The target is the Rap1a immunity protein domain-containing protein from Methylophaga thiooxydans.

Target sequence: MFKSSLVFIGVLYVSHSATLLAENKQCELIAGLTGDYYVQRLEGKTQQQLESETPSEFANLDFLRTIDLAINLAFSFSPDKTETEVEEMVFASCIKNQQ

Starting minibinder sequence: PETAKEIFARLDEAPEEEMVGTAYDIMARARALLKRDPTLELLEEVRRQAEEALERARRRVGNREVIEDVAFLFILLLHVQGQRVRGAEARARQ

Predicted complex (target, then binder):
Amino acid sequence: MFKSSLVFIGVLYVSHSATLLAENKQCELIAGLTGDYYVQRLEGKTQQQLESETPSEFANLDFLRTIDLAINLAFSFSPDKTETEVEEMVFASCIKNQQ
Amino acid sequence: PETAKEIFARLDEAPEEEMVGTAYDIMARARALLKRDPTLELLEEVRRQAEEALERARRRVGNREVIEDVAFLFILLLHVQGQRVRGAEARARQ
């Protein structure tokens, strides 16, 4: 279930300088990130490995929360989905949760 | 097909109020470019173009928050695409 995972103030904070930053662009970003991490999951990386690969120089909390959310989402899918299916599902859920 | 240089040059044409939205569009296009050609060589070119575009934007736009948001988005792109490109290269060597 993606509902609580897609209500993330962190992504909105990444875009705080633009009060009307289109929700579609933020949802597109999260969908793409999730897809990218999902492919790496299918290649055999664990969630802990992906989290540990986040450089410490990314001290921006919004950046870290965005990555954590995308990784969590990537590991929530049944592994029989394609990257495209995951991206489309995350985008649709993200848009629905922001209405 | 659009080159990395052309993709990031889009930032030069964006007025301040559209710059963050344009950065999102750039990220999507750069991601698509790297999915078609997942090489370290192209990744480094994308990195160089991102850095140069950001530097030009810093000289043109005084709003520090906008510049920091754009920089943040480009750093996020490069981090995640770097992981993806390195994974693709490892598979090609098997």

All structures and binding outcomes here are computational predictions, and none has been measured.

The first mutant changed L to F at position 76, in the binder's fourth helix, and was predicted to destabilize the complex severely. L76 had sat against a hydrophobic patch formed by the target's L29, L33, F63 and I67, whereas F76 kept only L33 and I67. A rigid aromatic ring probably fitted this patch less well than the smaller leucine. The starting design remained the incumbent.

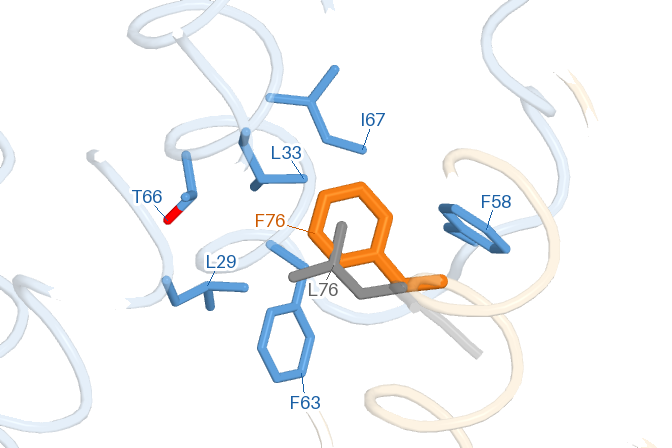
L to F at position 76 near target L29, L33, F63 and I67, with the old side chain gray, the new one orange and target residues blue. Dashes in these pictures mark polar contacts in a single prediction; the description keeps to bonds found in a majority of the models.

Changing V to F at position 20 together with R to E at position 84 was also predicted to be strongly destabilizing. V20, in the second helix, had only grazed target S17, while R84, in the fourth, had formed salt bridges with target D36 and E83. The mutant could not be placed reliably on the target. Charge repulsion from the new glutamate is a plausible cause, but the mutations were not tested separately. Both were dropped.

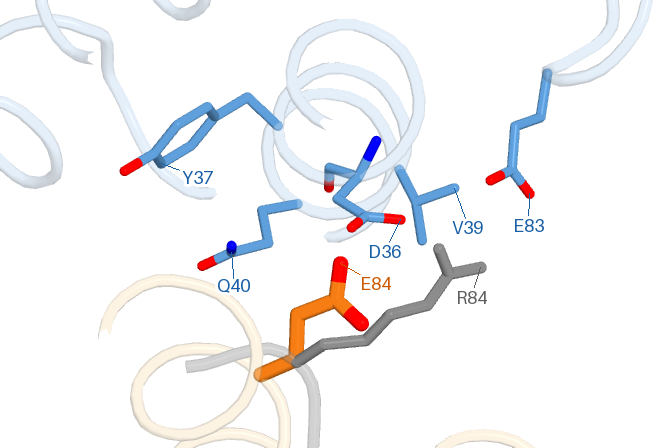
R to E at position 84, with target D36 and E83.

F to S at position 72, combined with L to F at position 76, was predicted to destabilize the complex. F72 had touched the target's V14, N60, D62 and F63, of which serine retained just F63. F76 lay against target L29, L33, F58 and I67. The penalty was smaller than with F76 alone, perhaps because a small neighbor left more room for the ring, but the incumbent stayed.

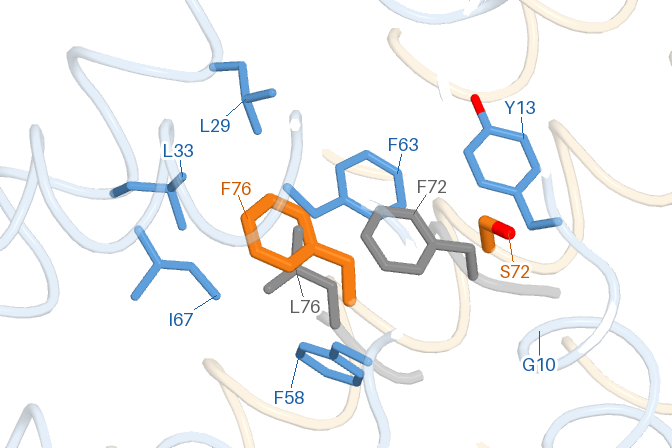
F to S at position 72 and L to F at position 76, with target L29, L33, F58, F63 and I67.

I to H at position 75 was predicted to stabilize the complex. This fourth-helix isoleucine had made only marginal contact with target F63, whereas histidine packed against F58 in a target loop. Reaching that exposed aromatic ring was the likely benefit. The mutant became the incumbent.

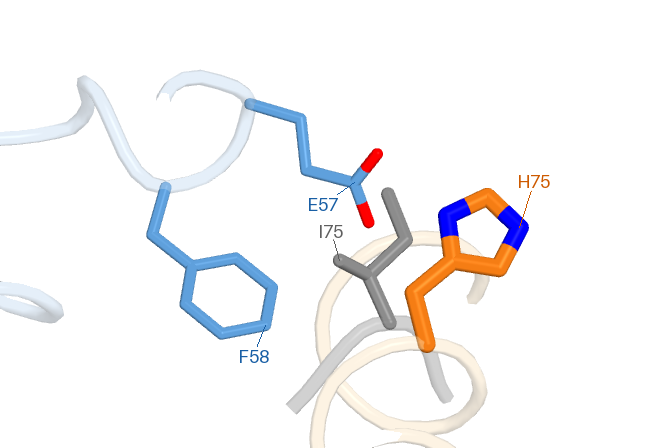
I to H at position 75, with target E57 and F58.

Predicted stability was essentially unchanged by E to N at position 17 plus A to G at position 28, both in the second helix. Position 17 had no lasting contact with the target in either form, and glycine removed only a faint touch on target E28. Little seemed to be at stake at either site, and neither mutation was kept.

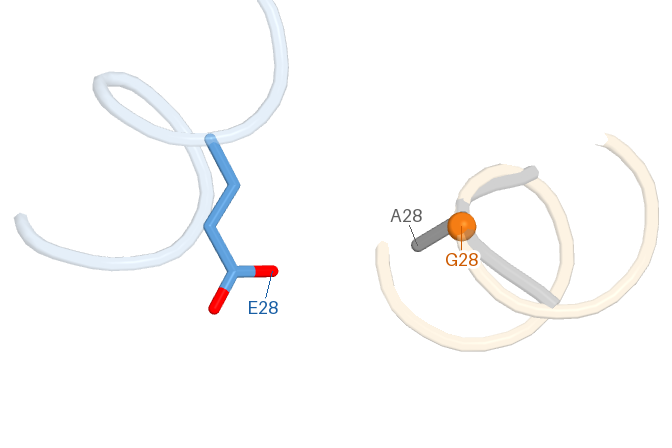
A to G at position 28, with target E28.

G to P at position 21 was likewise predicted to leave the complex about as stable as before. Both residues merely brushed target K25, although the binder's M27 picked up contact with target L29. Proline often disrupts helices, but it appeared to be tolerated in this early part of the second helix. The incumbent kept its glycine.

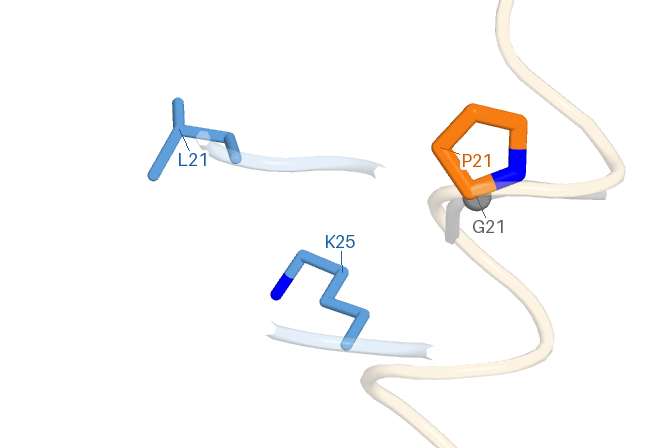
G to P at position 21, with target L21 and K25.

With L to Q at position 76, the prediction was a large destabilization. In the incumbent, L76 nestled against the target's L33, F58 and I67, and with glutamine no dependable binding arrangement emerged. Burying a polar amide among those side chains was probably costly. Taken with the phenylalanine results, this suggested that the site needed both the shape and the hydrophobicity of leucine, which was retained.

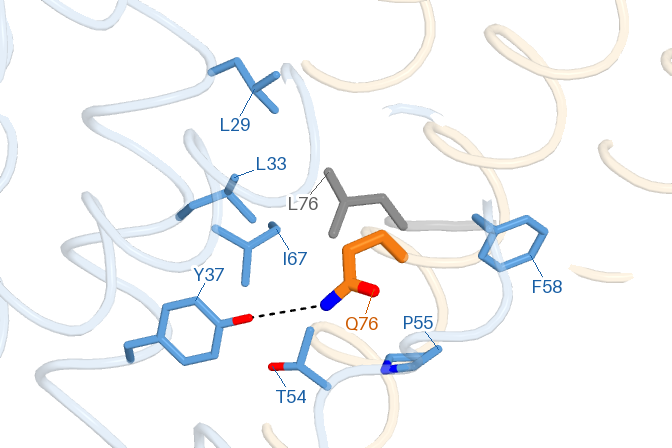
L to Q at position 76, with target L29, L33, F58 and I67.

The mutant with F to D at position 72 was predicted to form a more stable complex. F72 had rested on target F58 and F63. Aspartate kept those contacts, added A59, and hydrogen-bonded to the backbone of target A59 and N60. A short carboxylate is well suited to accepting hydrogen bonds from a loop's exposed amide groups, which phenylalanine cannot do, and this likely explained the gain. The binder's E68 also reached target A59 and its H75 reached target P55, apparently outweighing a close approach of binder D25 to the like-charged target E28. This became the incumbent, carrying H75 and D72.

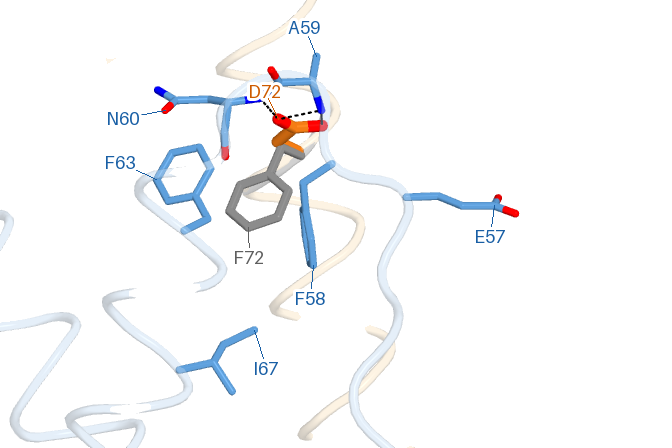
F to D at position 72, with target F58, A59, N60 and F63.

H to L at position 75 made no appreciable difference to predicted stability. Leucine covered target P55 and F58 as histidine had, and also touched E57. The binder's H79 traded a hydrogen bond to the backbone of target E53 for packing against that residue. Covering the loop seemed to matter more than having an imidazole there, and H75 stayed.

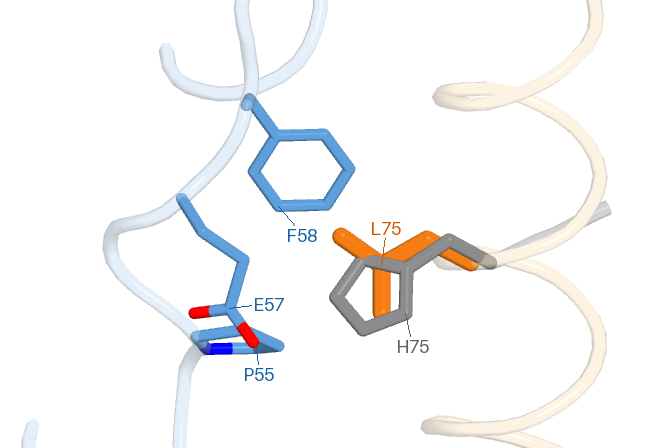
H to L at position 75, with target P55, E57 and F58.

Next came M to Y at position 27 with R to K at position 91, a pair predicted to stabilize the complex. In the second helix, M27 had by now only skimmed target L29, whereas tyrosine packed against it, as did the binder's L73. Toward the end of the fourth helix, K91 gave up the contact R91 had made with target E43. The unfavorable approach of binder D25 to target E28 also disappeared. Better burial of L29 is an attractive explanation, though neither mutation was tested alone. Both were carried into the new incumbent.

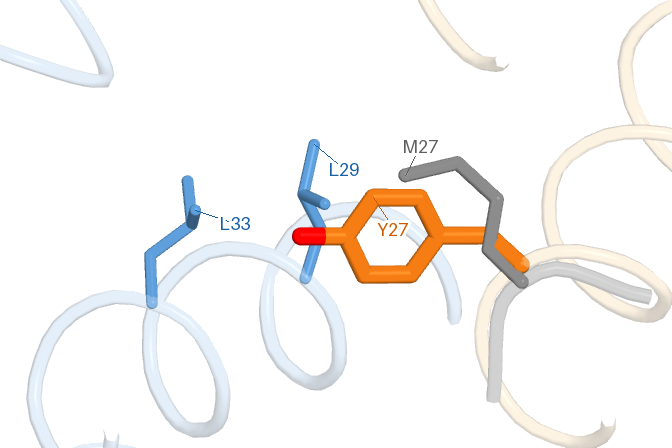
M to Y at position 27, with target L29 and L33.

Y to E at position 27 along with V to S at position 80 was predicted to destabilize the complex. Glutamate still touched target L29, but put a charge beside that nonpolar side chain. In the fourth helix, V80 had packed on target L33 and D36, and serine lost L33 while gaining a hydrogen bond to D36. The binder's R31 also lost its salt bridges to target E83 and E87. Either mutation could have been responsible, and both were discarded.

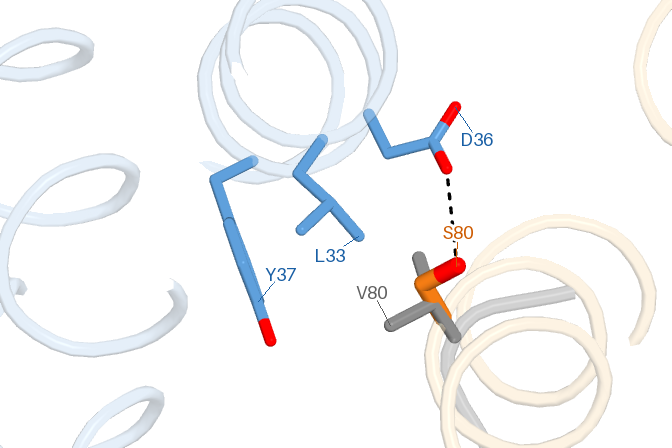
V to S at position 80, with target L33, D36 and Y37.

D to T at position 69 came out neutral for predicted stability. This fourth-helix aspartate had hydrogen-bonded to target N60, while threonine packed against target F63 instead. The exchange of a polar contact for a nonpolar one seemed roughly even, so the incumbent stood.

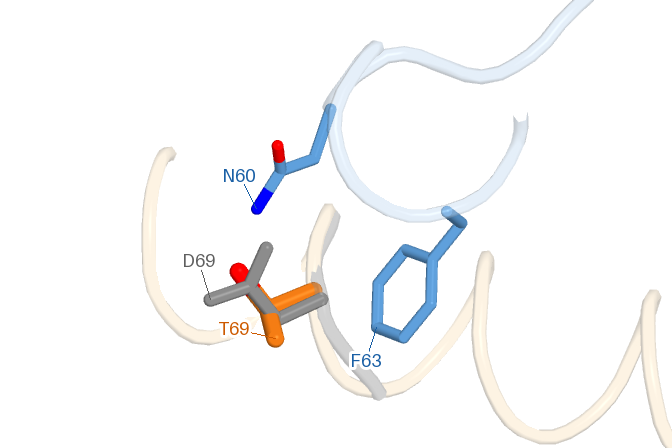
D to T at position 69, with target N60 and F63.

A mutant pairing Y to F at position 24 with H to I at position 75 was predicted to be about as stable in complex as the incumbent. In the second helix, F24 lay on target K25, Q26 and L29 just as tyrosine had, suggesting that the hydroxyl was dispensable. I75 touched target E57 and F58 in place of P55 and F58, and binder V80 lost contact with target L33. Unlike in the starting design, isoleucine now reached F58, which may be why restoring it carried no evident cost. Neither mutation was adopted.

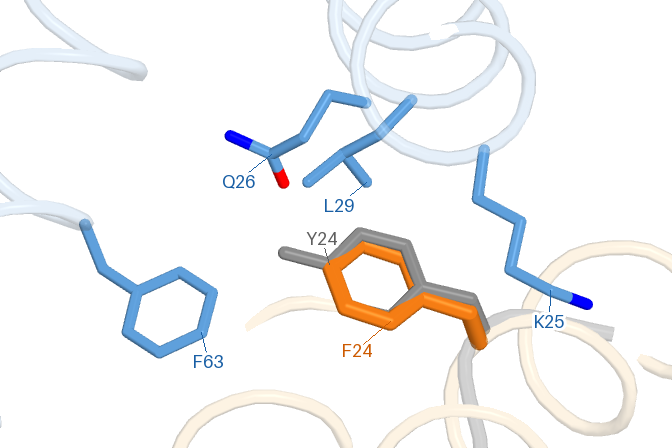
Y to F at position 24, with target K25, Q26 and L29.

L to H at position 73 plus H to Y at position 75 was predicted neither to stabilize nor to destabilize the complex. L73, in the fourth helix, had bridged target L29 and F63, and histidine kept only F63. Tyrosine retained target P55 and F58 and added packing and a hydrogen bond with E57. Elsewhere, binder L76 gained target F63, while binder D69 lost its hydrogen bond to target N60. The incumbent was unchanged.

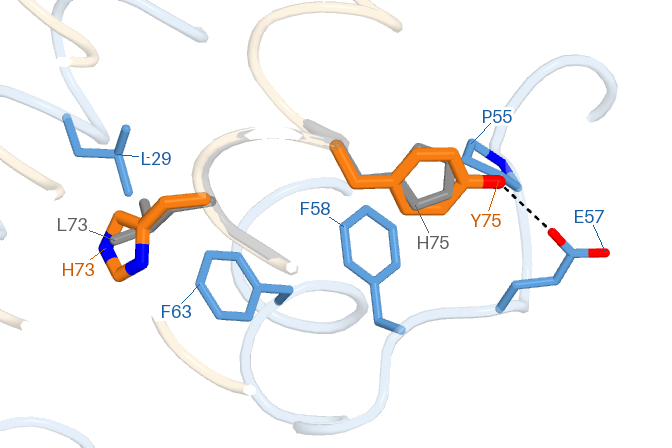
L to H at position 73 and H to Y at position 75, with target L29, P55, E57, F58 and F63.

Predicted stability also held steady for H to M at position 75 with R to K at position 84. Methionine lost target P55 but touched E57 and F58. Lysine preserved the salt bridge to target D36, though not arginine's contacts with target V39 and E83, and binder K35 lost its salt bridge to target E87. A positive charge facing D36 may have been enough at position 84. The pair was not kept.

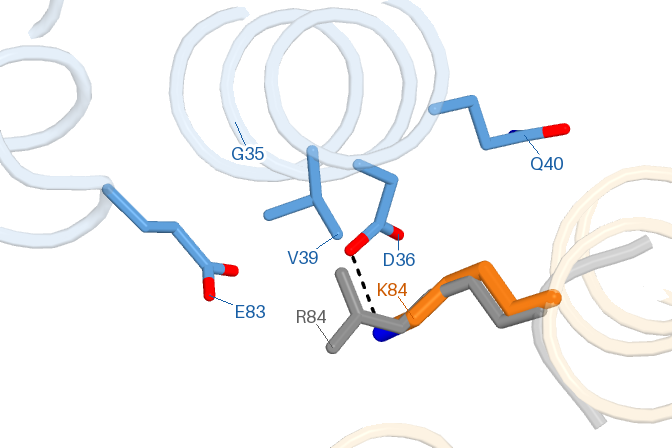
R to K at position 84, with target D36, V39 and E83.

On its own, H to Y at position 75 left the predicted stability much the same. Tyrosine packed on target P55 and F58 like histidine, and its extra hydrogen bond to E57 brought no evident gain, perhaps because water competes well at a loop surface. This also suggested that H73 had been tolerated in the earlier pair, rather than rescued by tyrosine. H75 remained.

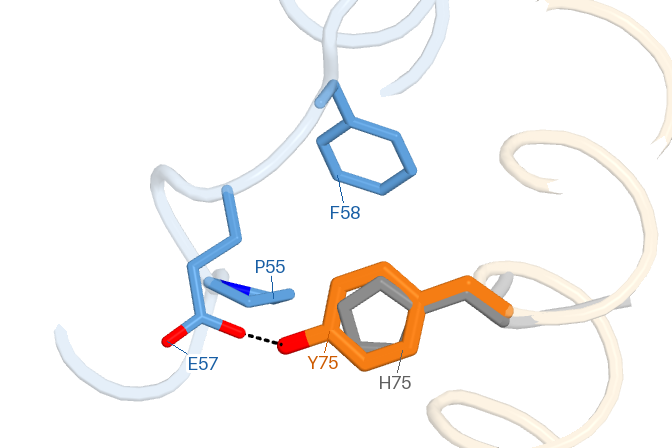
H to Y at position 75, with target P55, E57 and F58.

A to S at position 28 had no clear effect on the predicted complex's stability. Serine turned a glancing contact with target E28 into a hydrogen bond, but an exposed bond of this kind probably added little. The incumbent kept its alanine.

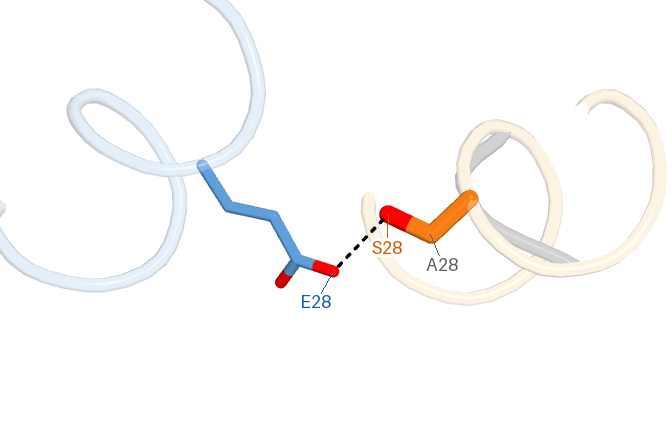
A to S at position 28, with target E28.

L to V at position 73 was predicted to destabilize the complex. The shorter valine kept target F63 but no longer reached L29, and the hydrogen bonds from binder D69 to target N60 and from binder Q83 to target Q40 disappeared. The contacts did not fully explain the outcome, since the H73 mutant had also lost the L29 contact and the N60 bond without penalty. Valine's beta-branching may have suited the helix poorly. L73 was retained.

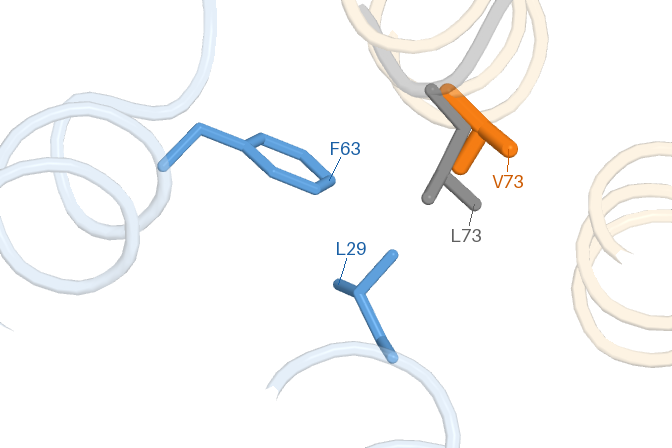
L to V at position 73, with target L29 and F63.

Q to E at position 83 was predicted to leave stability about where it was. This fourth-helix glutamine had hydrogen-bonded to target Q40 and E53. Glutamate instead formed a salt bridge with target K45 but sat close to the negative E53, so attraction and repulsion may have cancelled. The mutation was not adopted.

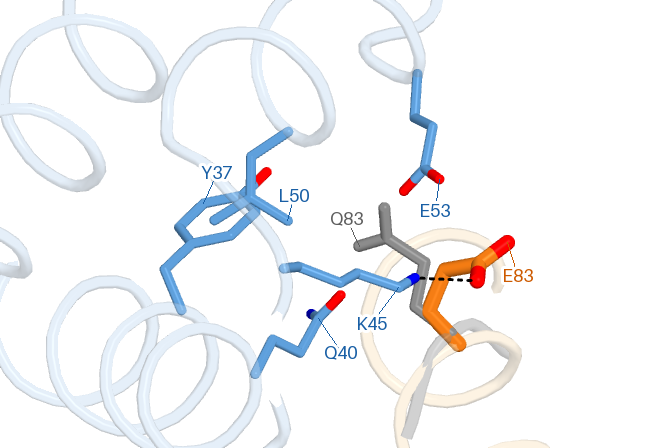
Q to E at position 83, with target Q40, K45 and E53.

The best design overall carried M to Y at position 27, F to D at position 72, H in place of I at position 75, and R to K at position 91. It was predicted, with a confidently modelled interface, to form a far more stable complex than the starting design.

Final sequence: PETAKEIFARLDEAPEEEMVGTAYDIYARARALLKRDPTLELLEEVRRQAEEALERARRRVGNREVIEDVADLFHLLLHVQGQRVRGAEAKARQ

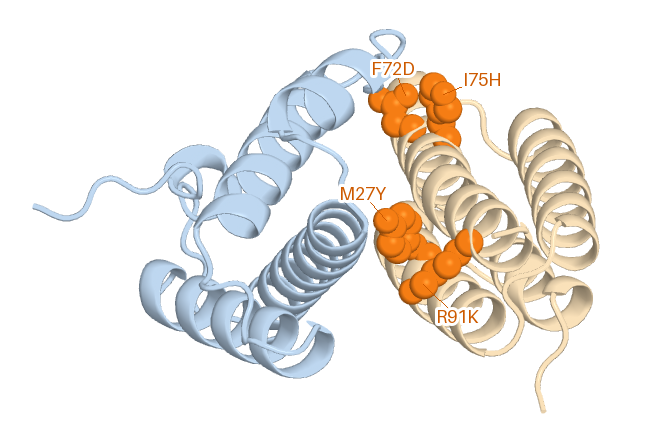
The final complex, with the target pale blue, the binder pale orange and side chains that differ from the start as orange spheres.

For this target, the predictions favored a nonpolar center, with leucine at binder position 76 against the target's L29, L33, F58 and I67. Around it, binder Y24, Y27 and L73 covered target L29, and binder V80 covered target L33. Along the target's loop, they favored aspartate at binder position 72 to hydrogen-bond with the backbone of A59 and N60, and a side chain at position 75 that reached target F58, where histidine, leucine and tyrosine served about equally. The target's acidic D36, E83 and E87 were met by positive charges at binder positions 31, 35 and 84, although those at 31 and 35 were never varied.

The predictions argued against phenylalanine or glutamine at binder position 76 and valine at position 73. Glutamate at 84 or 27, serine at 80 and phenylalanine at 20 were also suspect, but each was seen only alongside another mutation. Extra hydrogen bonds to the target's E28 or E57 brought no predicted advantage.